Our target is a histidine kinase/HSP90-like ATPase domain-containing protein from Streptomyces: MGVGSERDGDAEGRVLARTSHALHGSAGCIAEARRLAAAFLDAARRTYDVMVSAQVKDLTLLIVSELVTNAYKYAPGPMLMNLCITRHMVEISVWDSDSTLPTTHRADPGRVGQHGLEIVTRIARSFGVQRELVGKRITASLPLNGIPAQRLCP

Our starting design is an 89-residue minibinder: SSPEREKEDMMEMLEDVLDDDEAYEEHVKLFHAMIEGNQKKIDSLKKELRKAGGGAEGRRIRARIEEAEESRDDFRDILEELKRRKRRR

Folding the sequences together gives this model.
């Protein structure tokens, strides 16, 4: 009985679910962020019958770990984690409270971003770092069908 | 354009928080912490500015103060808008 066939076009980007979590930047926040992301993906799978492969779940949790670790190390303090999922993609964003500093350390493009963010740029379909009016936002997205294995082995 | 878009993007991210009183309270606490953190940064930088005086060091410190003030004020705006939308639900 599914009568409601989905029209092509703009409906492909429809957000099916999203969640926002306040994280306090304490020592346990990375583990908490991973638990929250795992719960979100599990709930989205059941509620909207989307295919979230084991690879995509593992990669999502890796990205969450790396983005929250980056904020914890370089902008310690409160942060906001957002996840959203469409039928085709999951997107992870982490906002921190420190909108400053690209100029006081003179950006070193070949060196400064070598921590977990290099890993994220390799595995995410899209990756962005944006200085926002309200801090810095780092966003990464993954297709729900996964990525080729070669991008997992540098 | 850009500042208004950024605030609306944040409010879009927070849309489902408005339907959950516990999540709402946790986010209010978060934004208060961000405002307070920026204010402490401002106060500390003003002390450094008084020590540094004018010149290049003073200009760098003043720029950092202005940036922290903008962040504090933006988090205040977001908090007030979040509260406003919560009351309408």
């Amino acid at each position: 009985m599914g009568v409601g066939s989905e029209r092509d076009g703009d409906a492909e980007g429809r957000v099916l679910a999203r969640t926002s979590h306040a994280l306090h930047g304490s020592a346990g926040c990375i583990a908490e962020a991973r638990r929250l992301a795992a719960a979100f993906l599990d709930a989205a799978r059941r509620t909207y019958d989307v295919m979230v492969s084991a690879q995509v779940k593992d990669l999502t949790l890796l990205i969450v770990s790396e983005l929250v670790t980056n904020a914890y190390k370089y902008a310690p303090g409160p942060m906001l984690m957002n996840l959203c999922i469409t039928r085709h993609m999951v997107e992870i964003s982490v906002w921190d409270s420190d909108s400053t500093l690209p100029t006081t350390h003179r950006a070193d493009p070949g060196r400064v971003g070598q921590h977990g963010l290099e890993i994220v740029t390799r595995i995410a379909r899209s990756f962005g770092v944006q200085r926002e009016l309200v801090g810095k936002r780092i966003t990464a997205s993954l297709p729900l069908n996964g990525i080729p294995a070669q991008r997992l082995c540098p | 354009s850009s500042p208004e878009r950024e605030k609306e993007d944040m409010m879009e991210m927070l849309e489902d928080v408005l339907d959950d009183d516990e999540a709402y309270e946790e986010h209010v606490k978060l934004f208060h912490a961000m405002i307070e953190g920026n204010q402490k940064k401002i106060d500390s930088l003003k002390k450094e500015l008084r020590k540094a005086g004018g010149g290049a060091e003073g200009r760098r410190i003043r720029a950092r103060i202005e940036e922290a003030e903008e962040s504090r004020d933006d988090f205040r705006d977001i908090l007030e808008e979040l509260k406003r939308r919560k009351r309408r639900r």

The site is a stretch of the target's strands, including R18, S20, L80, N82 and W95, bordered by loops carrying H24, P78, L133 and V134. The binder meets it with three helices. Every structure here is a computed model, and every statement about binding comes from a prediction of the interface, with nothing measured.

## Variant 1: K41Q

Versus the running best, for now the starting design, K41Q is predicted to bind worse. On helix 2, lysine makes a salt bridge with target D98 and a hydrogen bond to T100. Glutamine has no charge, which may be why the variant finds no reliable pose. We keep lysine.

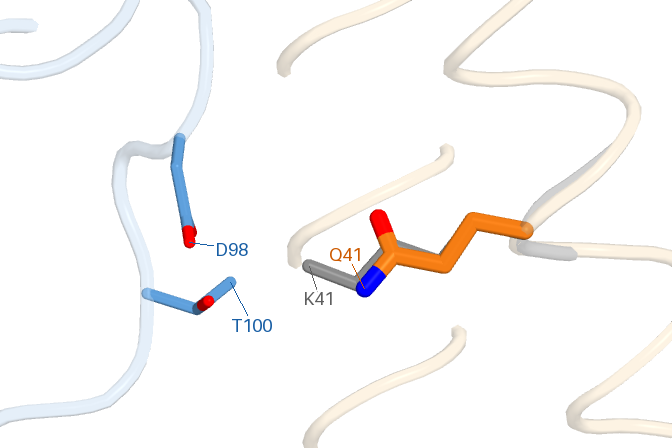
K41Q is laid onto the earlier pose, with the old side chain gray, the new one orange, and target D98 and T100 blue. Dashes in these pictures mark polar contacts in a single prediction; the text goes by what most predictions agree on, which may be fewer bonds.

## Variant 2: K7V

Introduced into helix 1, K7V compromises the predicted affinity. Lysine rests against target L133, while the valine variant cannot be placed with confidence. Valine is shorter and less suited to a helix, and either could matter.

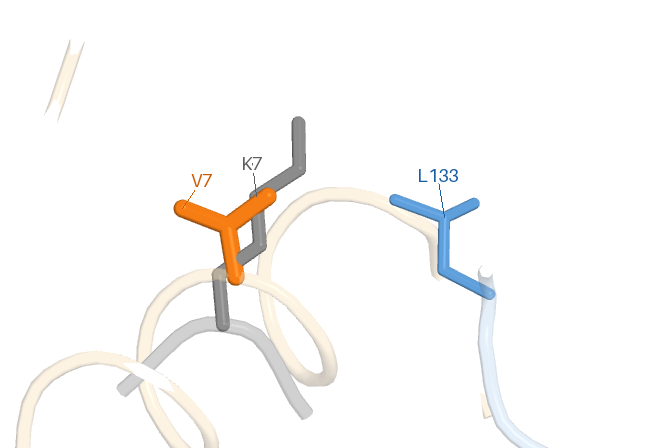
Here is K7V beside target L133.

## Variant 3: D16P

Now we make D16P, and the modelled hold on the target tightens. In helix 1, aspartate lies against target R18, and proline touches both R18 and T19. Elsewhere, binder H27 gains target A22, while binder K7 and M34 lose target L133 and M79, respectively. Proline usually disturbs helices, but here its ring may suit the local shape. We carry D16P forward.

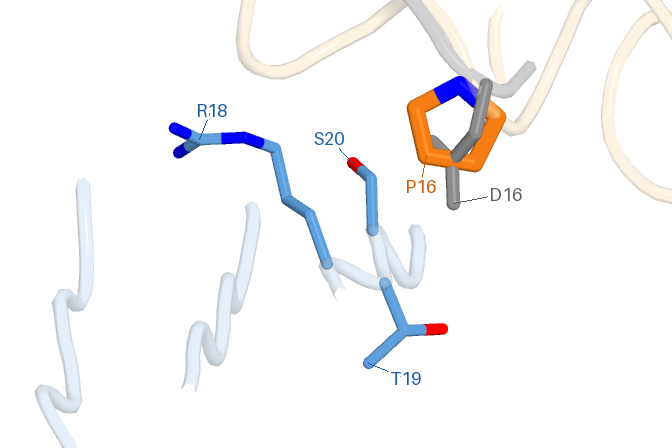
We see D16P with target R18, T19 and S20.

## Variant 4: P16E

Against this new running best, P16E is predicted to bind far worse. Proline's fit against target R18 and T19 gives way to an uncertain pose. You might expect an acid to suit a nearby arginine, but both acids trail proline, suggesting that shape matters more than charge here.

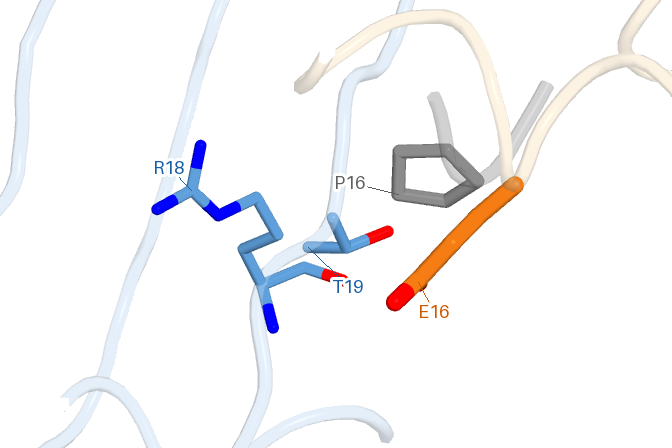
P16E appears with target R18 and T19.

## Variant 5: E6Y

With E6Y in helix 1, the computed affinity is severely compromised. Glutamate sits near a like charge, target E132, but it also touches L133 and hydrogen-bonds to its backbone. Tyrosine yields no dependable pose, so perhaps that bond, or the smaller side chain, outweighs the repulsion.

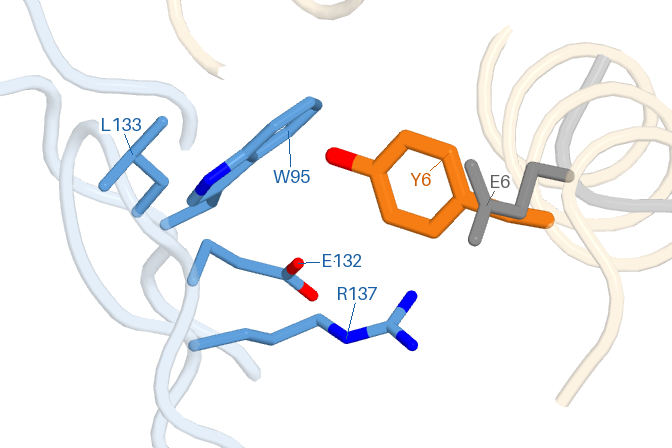
E6Y is drawn with target W95, E132, L133 and R137.

## Variant 6: D74L

We move to helix 3 for D74L, and the predicted hold is far looser. Aspartate contacts target L133 and V134, whereas leucine keeps only L133. Binder A33 also loses target P78, and gains elsewhere, including a salt bridge from binder D9 to target R137, do not compensate. Hydrophobic neighbours apparently do not guarantee a place for leucine.

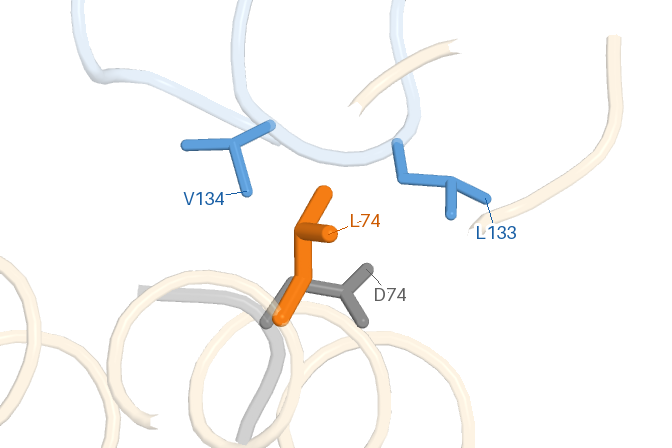
Here is D74L with target L133 and V134.

## Variant 7: E26D

Compared with the running best, E26D is expected to bind far worse. This helix 2 glutamate hydrogen-bonds to target H24, and with aspartate the binder's placement becomes uncertain. The charge is unchanged but the side chain is one carbon shorter, so reach is the likely problem.

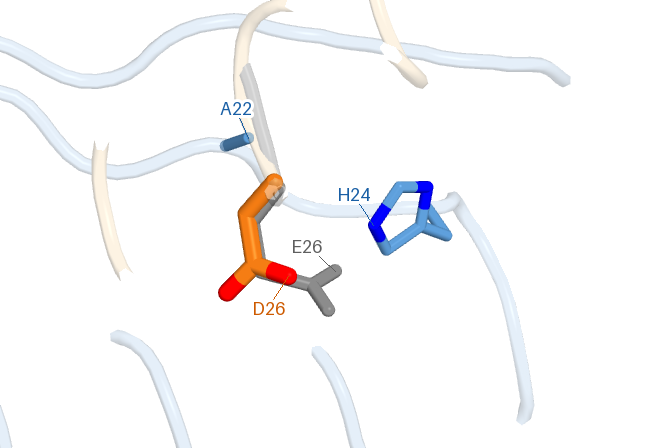
We see E26D with target A22 and H24.

## Variant 8: D74G

Introducing D74G improves the predicted affinity. Where aspartate lay against target L133 and V134, glycine only grazes V134, so the contacts do not explain the gain. Taken with the leucine result, it suggests that this loop prefers little bulk opposite it. D74G joins D16P in the running best.

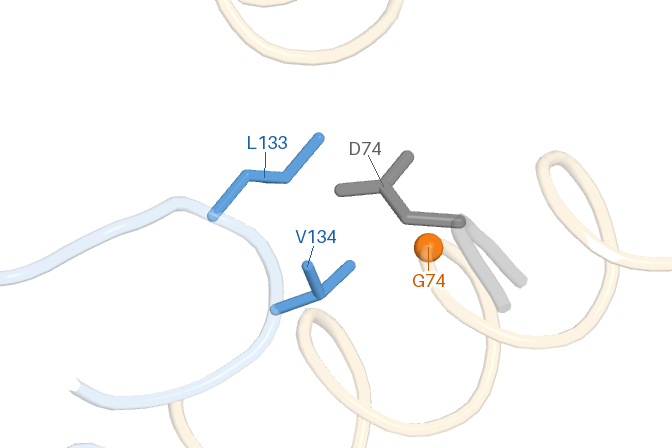
D74G appears beside target L133 and V134.

## Variant 9: L30F

The substitution is L30F, on helix 2, and the modelled hold loosens. Leucine nestles among target A22, P78, M79 and L80, and phenylalanine trades A22 for W95. Despite new contacts nearby, binder M13 loses its backbone hydrogen bond to target N82, and binder A33 leaves target P78. The ring may be nudging the helices out of place.

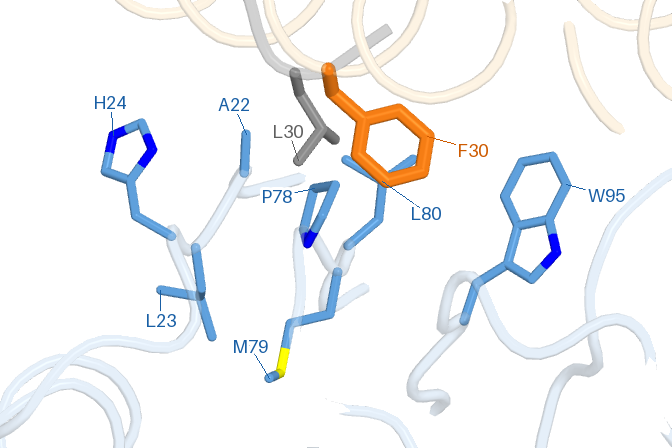
L30F is shown among target residues including A22, P78, M79, L80 and W95.

## Variant 10: P16I

Versus the running best, P16I binds far worse in the prediction. Proline rests on target R18, but isoleucine only brushes R18 and S20, although binder M10 gains target L80. Hydrophobicity alone does not seem to reproduce proline's fit.

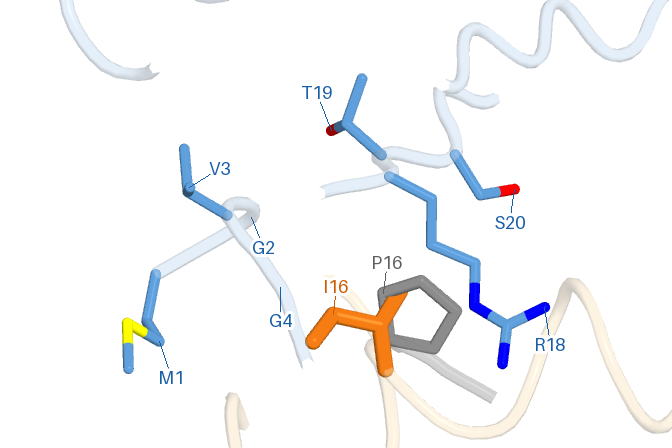
Here is P16I with target residues including R18, T19 and S20.

## Variant 11: H27I

Placed in helix 2, H27I sharply reduces the computed affinity. Histidine lies along target S20, H21 and A22 and hydrogen-bonds to S20. Isoleucine offers neither a flat ring nor a polar side chain, which may explain why no convincing pose emerges.

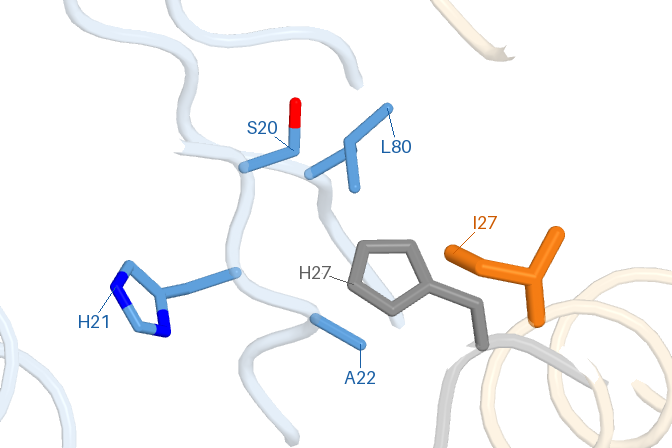
H27I is drawn with target S20, H21, A22 and L80.

## Variant 12: D9K

With D9K, the predicted hold is about the same. On helix 1, aspartate scarcely reaches target R137, and lysine has no consistent partner. Binder E12 loses its salt bridge to target R18 at no evident net cost. Position 9 looks peripheral, and we keep aspartate.

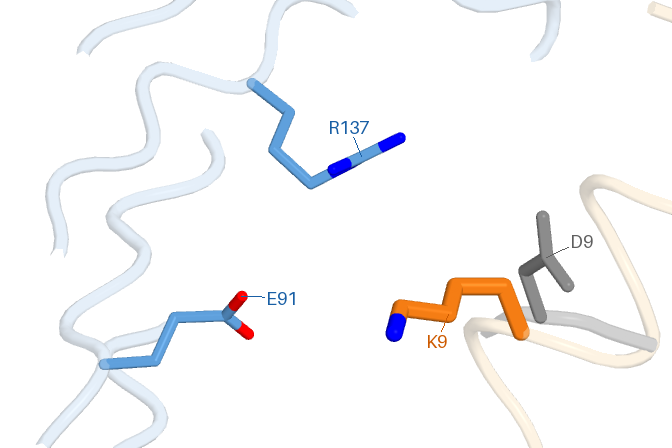
We see D9K with target E91 and R137.

## Variant 13: V17S

Relative to the running best, V17S is predicted to bind far worse. Valine only skims target S20, and serine makes no lasting contact, a small difference for so large an effect. Contacts shift along helix 1, however: binder E6 loses its hydrogen bond to target L133, and binder E12 its salt bridge to target R18. Valine may help position this helix.

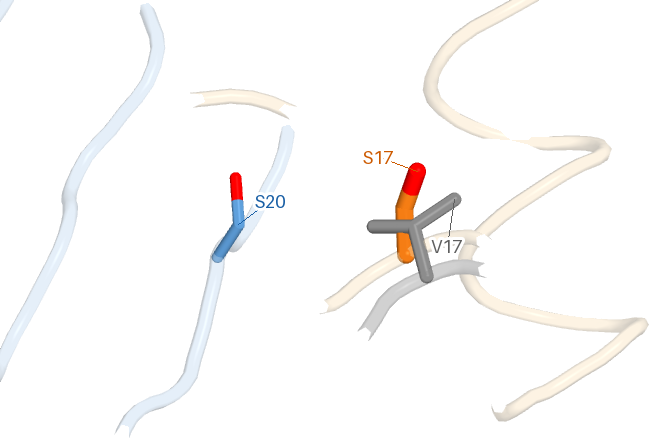
V17S appears beside target S20.

## Variant 14: I78Y

Introduced into helix 3, I78Y leaves the expected affinity much weaker. Isoleucine sits against target V134, while the tyrosine variant has no trustworthy pose. Its long, polar-tipped side chain may not fit there.

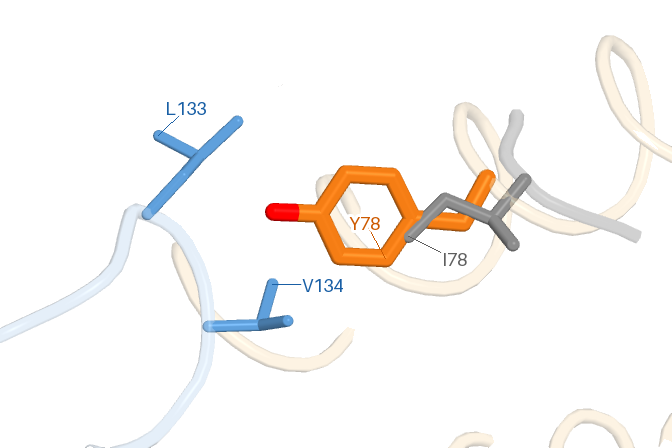
Here is I78Y with target L133 and V134.

## Variant 15: F75W

We make F75W, and the modelled hold is far tighter. From helix 3, phenylalanine contacts target V134. Tryptophan keeps that contact, reaches L80 and hydrogen-bonds to the V134 backbone, so its larger ring and NH group probably both help. Binder M10 and L30 gain target L80 and H24, respectively, and the hydrogen bond from binder S71 moves from the backbone of target L133 to that of V134. We carry F75W forward.

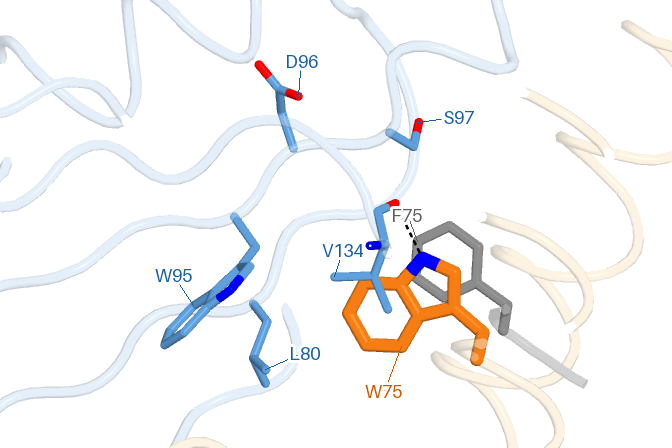
F75W is shown with target L80, W95, D96, S97 and V134.

## Variant 16: M13F

Versus the running best, M13F is predicted to bind about equally well. This helix 1 methionine touches target N82 and W95, with a backbone hydrogen bond to N82. Phenylalanine gives up W95 and that bond but adds target R18, L83 and C84, while binder P16 loses R18. Gains and losses seem to cancel, and methionine stays.

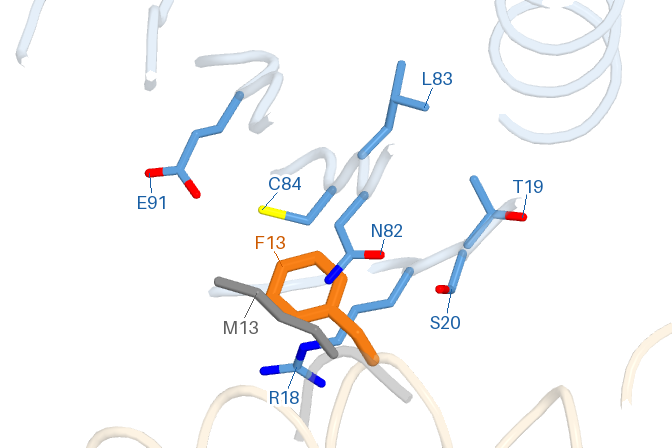
M13F appears with target residues including R18, N82, L83 and C84.

## The design and its target

The best design overall carries D16P, D74G and F75W, and is predicted to bind far better than the start: SSPEREKEDMMEMLEPVLDDDEAYEEHVKLFHAMIEGNQKKIDSLKKELRKAGGGAEGRRIRARIEEAEESRDGWRDILEELKRRKRRR

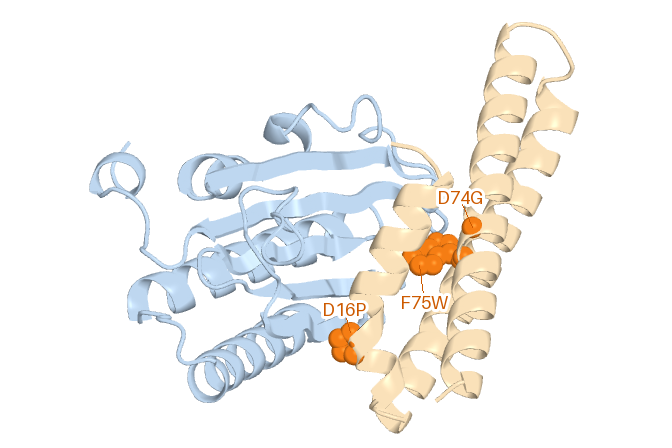
The whole final complex shows the target in pale blue, the binder in pale orange, and side chains that differ from the start as orange spheres.

So what does this target want? The predictions favor a hydrophobic centre, with binder M10, M13, L30 and M34 covering target P78, M79, L80 and W95. Beside it, they favor tryptophan at binder position 75, spanning target L80 and V134 and bonding to the loop's backbone. Around that centre, binder E6, H27 and S71 supply hydrogen bonds, and proline at 16 fits against target R18.

They also favor glycine at binder position 74 and keeping K7, V17, E26, K41 and I78, although none of these is a main contact in the final model. Lysine at 9 and phenylalanine at 13 are tolerated. What the predictions advise against is extra bulk at 30, 74 or 78, an acid or isoleucine at 16, and substitutions that cost E6, E26, H27 or K41 the reach or chemistry for their polar contacts.